# Tuning an antibody against an EndoU nuclease-like protein

The starting design is an antibody Fv that sits across strands and loops of an EndoU nuclease-like protein from Actinomycetes. All structures and outcomes here are computed predictions, and real binding may differ.

Target: MAKGKAGGGLIKVAMKFLKKADFQRAKRAAPHRLEPHQLKHMLQGSAGTTHWNGLRSGPGKYGPRTGYHYRPGGQDIPGRRILPPPNKTHPSGAYDVRTQFEVDQSKAKDGSKMVWSDKKGPGGSSTFFPDHWTPQQIDGAVSGAFKNGTKNADGTWTGMGPDGLTISGRYDTNNGGIVTAFPVI

Starting design: VH: EVQLVQSGAEVKKPGESLKISCQAFGYNIAISSIEWIRQMPGQGLEWIGLISPLFSFTNYNENFKGQATLSADKSSSTAYLQWSSLKASDTAMYFCARNIFFDDDDDGLDYWGQGTMVTVSS VL: DVVMTQTPLSLPVTPGEPASISCTSGQSSLHSHSDADLHWYLQKPGQSPKLLIYKDSIRDSGVPDRFSGSGSGTDFTLKISRVEAEDVGVYFCSQSSQYSSTFGQGTKLEIK

Structure prediction before any mutation:
Amino acid sequence: MAKGKAGGGLIKVAMKFLKKADFQRAKRAAPHRLEPHQLKHMLQGSAGTTHWNGLRSGPGKYGPRTGYHYRPGGQDIPGRRILPPPNKTHPSGAYDVRTQFEVDQSKAKDGSKMVWSDKKGPGGSSTFFPDHWTPQQIDGAVSGAFKNGTKNADGTWTGMGPDGLTISGRYDTNNGGIVTAFPVI
Amino acid sequence: EVQLVQSGAEVKKPGESLKISCQAFGYNIAISSIEWIRQMPGQGLEWIGLISPLFSFTNYNENFKGQATLSADKSSSTAYLQWSSLKASDTAMYFCARNIFFDDDDDGLDYWGQGTMVTVSS
Amino acid sequence: DVVMTQTPLSLPVTPGEPASISCTSGQSSLHSHSDADLHWYLQKPGQSPKLLIYKDSIRDSGVPDRFSGSGSGTDFTLKISRVEAEDVGVYFCSQSSQYSSTFGQGTKLEIK
């Protein structure tokens, strides 16, 4: 994979994986598996939706500057960056690090302007799955952790993934499906 | 099911220190911020600070820097507020509350502890 | 830091009548990095505060639909379409960001 562009190749592989008939058949057998837009949120993050538009009012809607938990081959995708060094690392290779999104400030008073803004959430940080995991390994780890984990009444969940990595997120309490997932270090 | 349970009321003298606990039940404390808020008798809510155990991140109200210290122990699912050198004006009800940290964070403070009354009298 | 101004501070209401509470975010140091959200809490007498409305307009689970939140920018409103006796208490708006929170002074709602 080429530097500066390497993340695009693995993202494309992940998206093709989600479209294959085999994945759709597996999804029907294990409906708690991630939907394509959820996986996209985890890999690329979400940048544009305002909170007053019901950020949580419909499937696949996420708040601004949320997500981004995977940097394939250690490379940021366009419009995302980390600010090393990591705050914390896990023996699995997962890590947490300050994270920024490039966002369009064109709705601001001073016109269109691309700026880097901290990821929404405490400390402006994100946790990342190990850079060497494949998209299939991420999907398998999340699905396995969820299946064997604890689903709380408040719509949160926590489970154990490979290499002792705790994985948590939200699930839809109405249909039982995973909504988000991220490493807990 | 989700519940935050705080340690009991305390009576203190000026100059003494304080440590209040806030134990989380029914979810993984690491995925939330725990925020601390105090309410002096007959007054409104005053934000003290927050801690995010997952990111080892803390931030404090400027008025309380140097006095308040926040910590958390993920293994016991407990967050702590410590306060050094109490004054009579620190008499208040102290609350912990959670904000779930997720990709669509800022669901507000959806669960609050029952409060810990701290009386500082000379 | 953000200053939250609530009006009115005292709100006597006849049961069955509507009520409206305003919250204005004062001088904001919002930069391209800021992402503040507005929430509403009710503290009934002798109780901890409880979340009513988050992210300006979303009702928390179990909150009756007579409560509604609206607004944008710096001006926000909590409305109660028909006040009931159980609605007595102090209402707080709060603006939170990823680094801090600030509460308004509170509005004491009482039955007249």
């Amino acid at each position: 994979m080429a530097k500066g562009k390497a993340g695009g190749g693995l993202i494309k592989v992940a998206m093709k994986f989600l479209k294959k008939a085999d994945f759709q058949r597996a999804k029907r057998a294990a409906p708690h598996r991630l939907e394509p837009h959820q996986l996209k949120h985890m890999l690329q993050g979400s940048a544009g939706t305002t909170h007053w538009n019901g950020l949580r009012s419909g499937p696949g809607k996420y708040g601004p500057r949320t997500g981004y938990h995977y940097r394939p081959g250690g490379q940021d995708i366009p419009g995302r960056r980390i600010l090393p060094p990591p705050n914390k690392t896990h023996p699995s290779g997962a890590y947490d690090v300050r994270t920024q999104f490039e966002v369009d400030q064109s709705k601001a008073k001073d016109g269109s302007k691309m700026v880097w803004s901290d990821k929404k959430g405490p400390g402006g940080s994100s946790t990342f799955f190990p850079d060497h995991w494949t998209p299939q390994q991420i999907d398998g780890a999340v699905s396995g952790a969820f299946k064997n984990g604890t689903k709380n009444a408040d719509g949160t969940w926590t489970g154990m993934g490979p290499d002792g990595l705790t994985i948590s997120g939200r699930y839809d309490t109405n249909n039982g499906g995973i909504v988000t997932a991220f490493p807990v270090i | 099911e989700v519940q935050l349970v705080q340690s009991g009321a305390e009576v203190k003298k000026p100059g003494e220190s304080l440590k209040i606990s806030c134990q989380a039940f029914g979810y993984n404390i690491a995925i939330s911020s725990i925020e601390w808020i105090r309410q002096m008798p007959g007054q409104g809510l005053e934000w003290i600070g927050l801690i995010s155990p997952l990111f080892s991140f803390t931030n404090y109200n400027e008025n309380f820097k140097g006095q308040a210290t926040l910590s958390a122990d993920k293994s016991s699912s407990t967050a702590y507020l410590q306060w050094s050198s109490l004054k009579a004006s620190d008499t208040a009800m102290y609350f912990c509350a959670r904000n779930i940290f997720f990709d669509d964070d800022d669901d507000g403070l959806d669960y609050w502890g029952q409060g810990t009354m701290v009386t500082v009298s000379s | 830091d953000v200053v939250m101004t609530q009006t009115p501070l005292s709100l006597p209401v006849t049961p069955g009548e509507p009520a409206s509470i305003s919250c204005t975010s004062g001088q904001s140091s919002l930069h391209s990095h800021s992402d503040a959200d507005l929430h509403w809490y009710l503290q009934k007498p002798g109780q901890s505060p409880k979340l009513l409305i988050y992210k300006d307009s979303i009702r928390d689970s179990g909150v009756p639909d007579r409560f509604s939140g609206s607004g944008s920018g710096t001006d926000f409103t909590l409305k109660i379409s028909r006040v009931e006796a159980e609605d007595v208490g102090v209402y707080f708006c709060s603006q939170s960001s990823q680094y801090s929170s600030t509460f308004g002074q509170g509005t004491k709602l009482e039955i007249k």

Heavy- and light-chain residues carry the prefixes H: and L:, while target residues have none. Numbering is sequential along each chain.

CDR-H2 lays hydrophobic side chains against P122, T127 and V184, while CDR-H1 and CDR-H3 meet T156 and F182. Aspartates in CDR-H3 and CDR-L1 pair with target lysines and arginines. Each candidate is compared with its parent, the best design so far.

## 1. H:F102G/L:D56F

Q: In CDR-H3, H:F102 rests against T156, G169, R170 and F182. In CDR-L2, L:D56 grazes H51. What do glycine and phenylalanine do in their places?

A: Predicted affinity falls sharply, and no reliable pose emerges. Glycine removes a well-packed ring and loosens the backbone, a plausible cause, though the bulkier L:F56 could contribute.

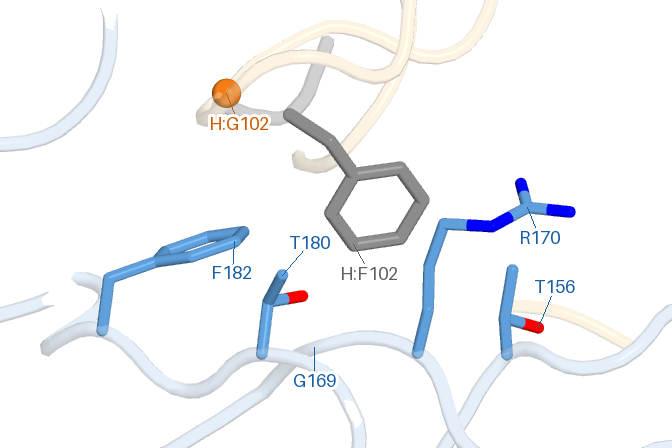
H:F102G near T156, R170 and F182, with the old side chain gray, the new residue orange and target residues blue. Here and below, any dashes link polar atoms that lie close in one sampled model; the text follows the consensus of the predictions, so the two can differ.

## 2. H:S52Y/L:H33K

Q: H:S52 in CDR-H2 touches P122, while L:H33 in CDR-L1 has no lasting contact. How do tyrosine and lysine fare?

A: The modelled interaction gets much weaker, leaving the pose uncertain. Tyrosine may crowd P122, or the added positive charge may suit this basic target poorly.

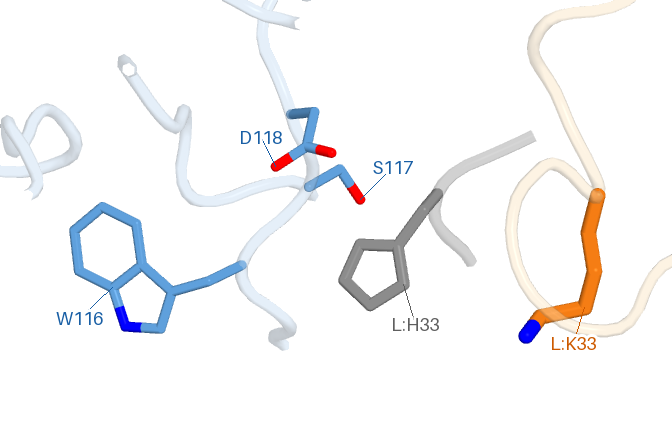
L:H33K near W116, S117 and D118, with the variant laid onto the parent's pose.

## 3. H:Y27V/H:F55M

Q: H:Y27 in CDR-H1 skims N152, D154 and T156, and H:F55 in CDR-H2 covers D96, S125, S126 and T127. What happens without their rings?

A: The modelled interface deteriorates despite new contacts elsewhere. Methionine keeps only S125 and S126, and valine just brushes D154. Reduced packing at either site could be responsible.

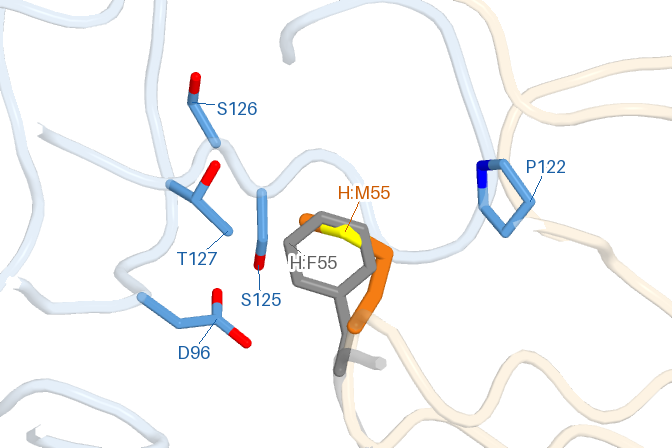
H:F55M beside D96, S125, S126 and T127.

## 4. H:F57N/L:I58V

Q: H:F57 in CDR-H2 lies against P122 and G123, while L:I58 in CDR-L2 has no steady partner. What follows when both shrink?

A: Predicted affinity falls steeply, and the antibody cannot be placed reliably. Aromatic rings stack well on proline, so losing the phenylalanine seems the likelier cause.

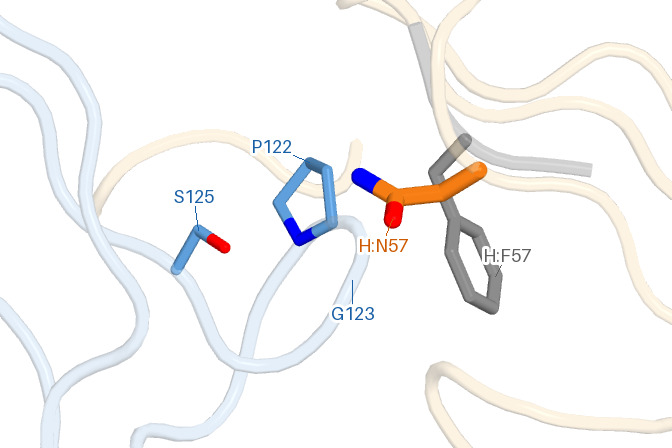
H:F57N near P122, G123 and S125.

## 5. H:L54H/L:Y99W

Q: H:L54 in CDR-H2 nestles among T127, V184 and I185, and L:Y99 in CDR-L3 hydrogen-bonds to D118. How do histidine and tryptophan compare?

A: The modelled interaction gets weaker. Histidine keeps the same neighbours but may be too polar for them, and tryptophan loses the D118 bond. The pose shifts, and H:D107 parts from R56.

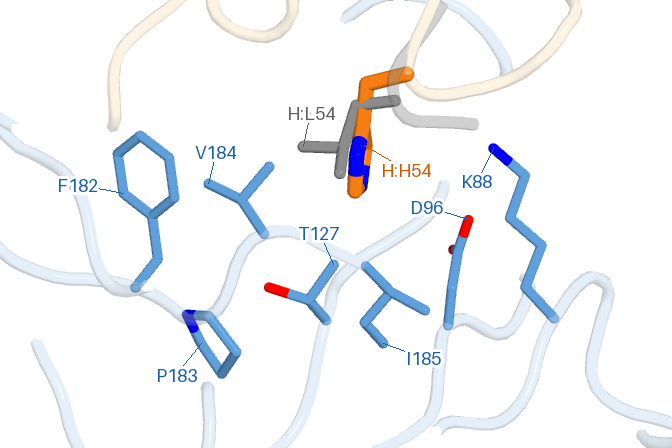
H:L54H among T127, V184 and I185.

## 6. H:F55E/L:Y54F

Q: H:F55 covers D96 and S125 through T127, and framework residue L:Y54 leans on R56. What if the first turns acidic and the second loses its hydroxyl?

A: Predicted affinity is about unchanged, so the starting design remains the parent. Glutamate finds no stable contact, and L:F54 only grazes R56. The H:F55 ring therefore appears dispensable.

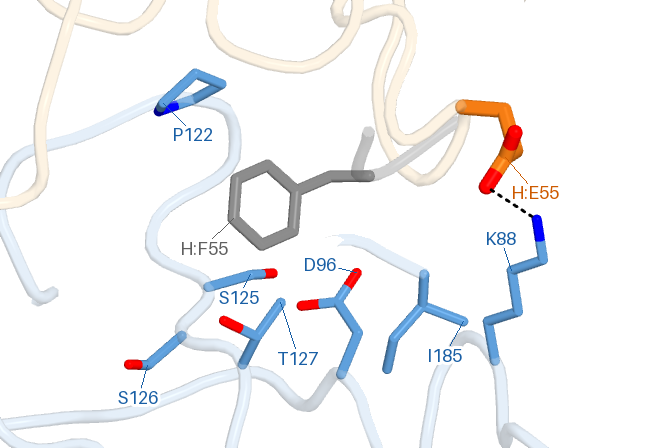
H:F55E near K88, D96 and S125 through T127.

## 7. H:N28L/L:Y99H

Q: H:N28 in CDR-H1 lightly touches N152, T158, S168 and V184, while L:Y99 bonds to D118. What do leucine and histidine bring?

A: The modelled interface improves, making this the new parent. Leucine settles against V184, and L:D56 meets W52. Since L:H99 has no steady contact, the hydrophobic match at V184 is a likely, though unisolated, contributor.

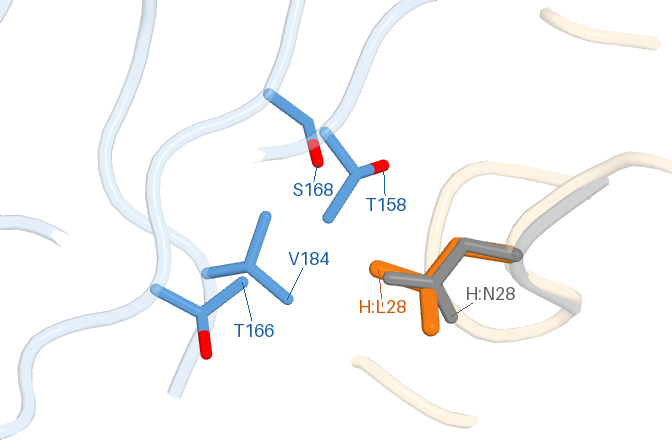
H:N28L beside T158, S168 and V184.

## 8. H:L28V/L:S34M

Q: H:L28 now rests on V184, and L:S34 in CDR-L1 brushes H51 and W52. What changes with valine and methionine?

A: The modelled interaction gets far weaker. The pose shifts, valine sits against T158, and methionine finds no partner. Valine may be too short to reach V184, although methionine could share the blame.

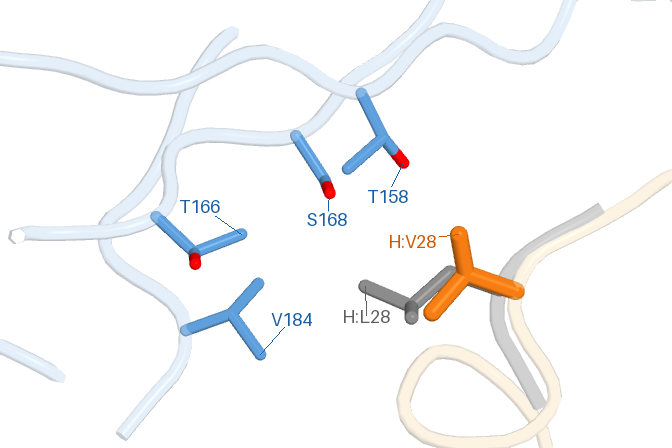
H:L28V near T158, S168 and V184.

## 9. H:D106P/L:H99N

Q: H:D106 in CDR-H3 hardly reaches K120, and L:H99 makes no lasting contact. How do proline and asparagine behave here?

A: Predicted affinity rises, and both mutations carry forward. Proline presses against K120 and may stiffen the loop, while asparagine hydrogen-bonds to the G123 backbone. Either could help, as could a new bond from the H:D103 backbone to H41.

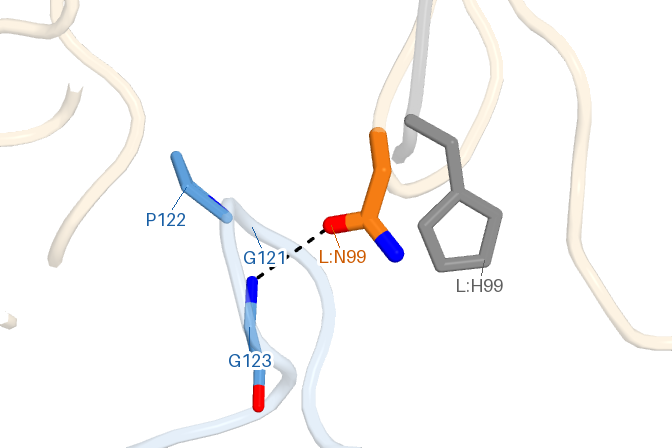
L:H99N alongside G121, P122 and G123.

## 10. H:F55H/L:H31Y

Q: H:F55 still covers D96 and S125 through T127, while L:H31 in CDR-L1 has no steady partner. What do different rings do?

A: The modelled interaction gets stronger, giving a new parent. H:H55 stays against D96, S125 and S126 and hydrogen-bonds to D96, which phenylalanine, methionine and glutamate do not. That polar match may explain the gain, but L:Y31 also brushes K107, H:L50 meets P122, and L:D56 bonds to the G54 backbone.

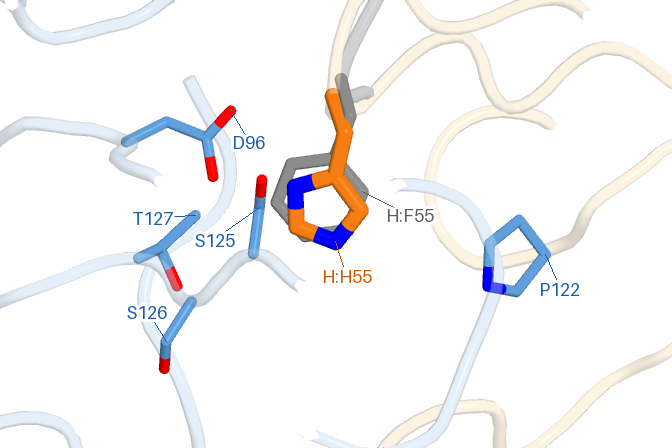
H:F55H beside D96, S125 and S126.

## 11. H:L28I/H:L50E

Q: H:L28 contacts V184, and H:L50 in CDR-H2 contacts P122. What if these leucines become isoleucine and glutamate?

A: Predicted affinity falls. Like valine, isoleucine sits against T158 instead of V184, suggesting that branching near the backbone fits poorly here. Glutamate scarcely reaches P122 and the light chain loses G54 and G58, which may also matter.

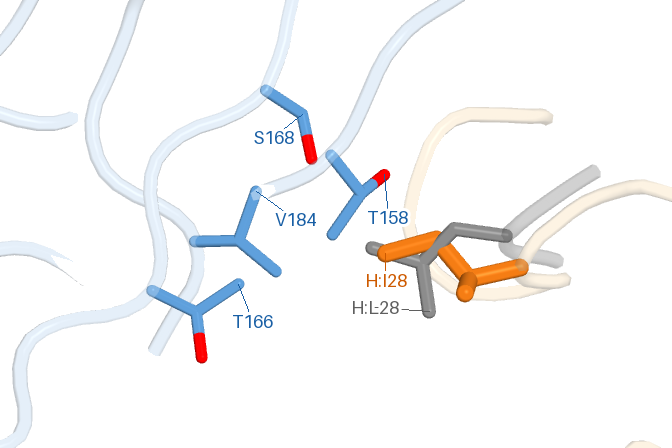
H:L28I near T158, S168 and V184.

## 12. L:Y31S/L:D37E

Q: In CDR-L1, L:Y31 grazes K107 and L:D37 forms a salt bridge with K120. What comes of shortening one and lengthening the other?

A: The modelled interaction holds about level, and the parent stays. Serine has no steady contact, while glutamate bridges both R56 and K120. Lost contacts with G54 and G58 may offset that addition.

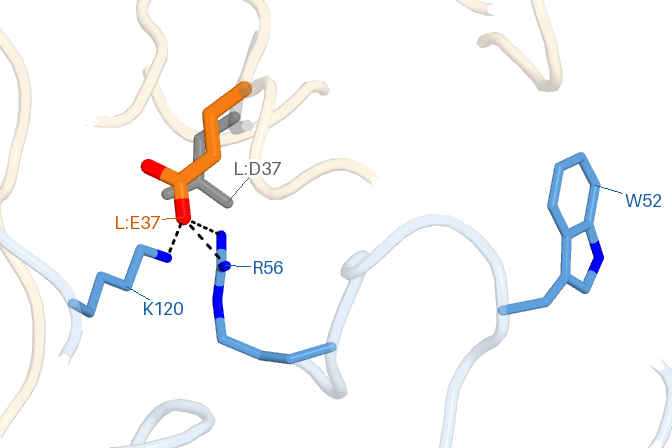
L:D37E with W52, R56 and K120.

## 13. H:G26D/L:S32T

Q: H:G26 in CDR-H1 skims N152, and L:S32 in CDR-L1 rests on T49. What effect do aspartate and threonine have?

A: Predicted affinity hardly moves, and neither mutation is kept. Aspartate still skims N152, while threonine lets go of T49, suggesting that this contact contributes little.

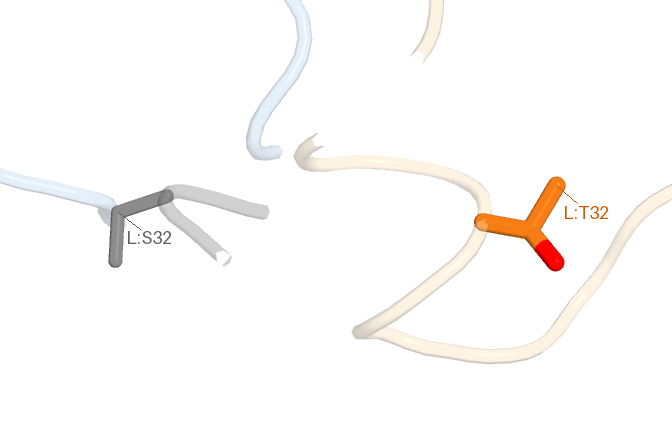
L:S32T with the parent laid onto the new pose and no target residue close enough to draw.

## 14. H:F101D/L:L30H

Q: H:F101 in CDR-H3, initially against G121 and P122, has no steady contact in this parent. L:L30 in CDR-L1 touches N53. What if both turn polar?

A: The modelled interface is about as good, and the parent is retained. Neither new residue engages the target steadily, so both positions appear tolerant.

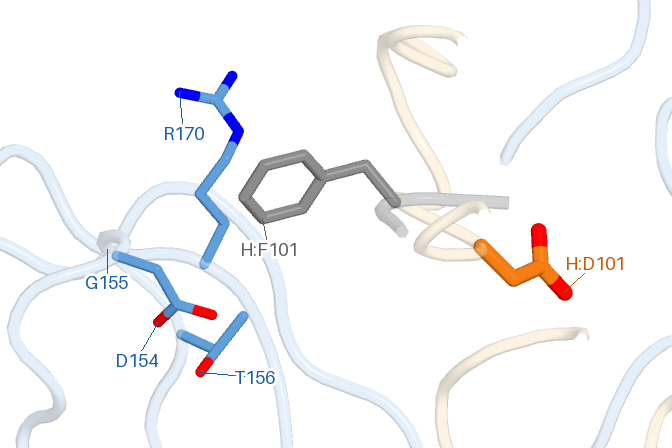
H:F101D near D154, T156 and R170.

## 15. H:F57Y/H:R98Q

Q: H:F57 lies on P122 and G123, and H:R98 in CDR-H3 forms a salt bridge with D154. What happens on adding a hydroxyl and removing a charge?

A: The modelled interface deteriorates. Tyrosine preserves the ring's contacts, whereas glutamine only brushes D154, pointing to the lost salt bridge as the likelier cause.

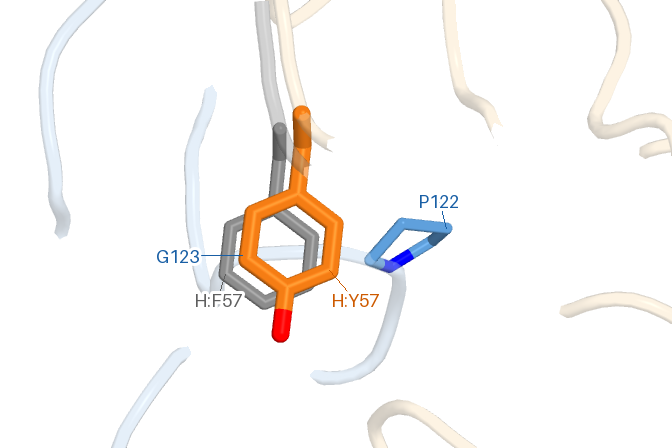
H:F57Y against P122 and G123.

## The resulting design

Candidate 10 is the best overall, carrying H:N28L/H:F55H/H:D106P/L:H31Y/L:Y99N. Its interface is confidently modelled, and its predicted affinity is far above the starting design's.

Final design: VH: EVQLVQSGAEVKKPGESLKISCQAFGYLIAISSIEWIRQMPGQGLEWIGLISPLHSFTNYNENFKGQATLSADKSSSTAYLQWSSLKASDTAMYFCARNIFFDDDPDGLDYWGQGTMVTVSS VL: DVVMTQTPLSLPVTPGEPASISCTSGQSSLYSHSDADLHWYLQKPGQSPKLLIYKDSIRDSGVPDRFSGSGSGTDFTLKISRVEAEDVGVYFCSQSSQNSSTFGQGTKLEIK

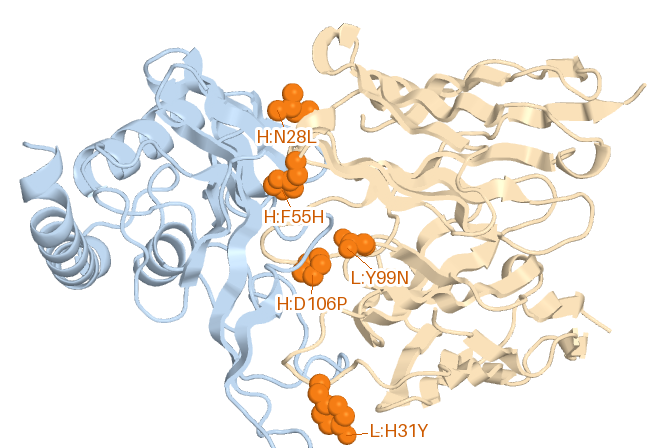
The final complex, with the target pale blue, the binder pale orange and side chains that differ from the start as orange spheres.

## What this target wants

Because mutations come in pairs, individual preferences are inferences. The predictions favor hydrophobic side chains around V184 and F182, supplied by H:L28, H:I31, H:L54 and H:F102, and an aromatic ring at H:57 against P122. They also favor histidine at H:55 bonding to D96, asparagine at L:99 bonding to the G123 backbone, and proline at H:106 against K120.

Complementary charges complete the modelled interface. H:R98 pairs with D154, an acid at L:37 with K120, and the untested H:D103 with K119.

The predictions argue against valine or isoleucine at H:28, stripping the rings from H:57 or H:102, and neutralizing H:R98. Bulk at H:52 and polar replacements at H:50 or H:54 also look unfavorable.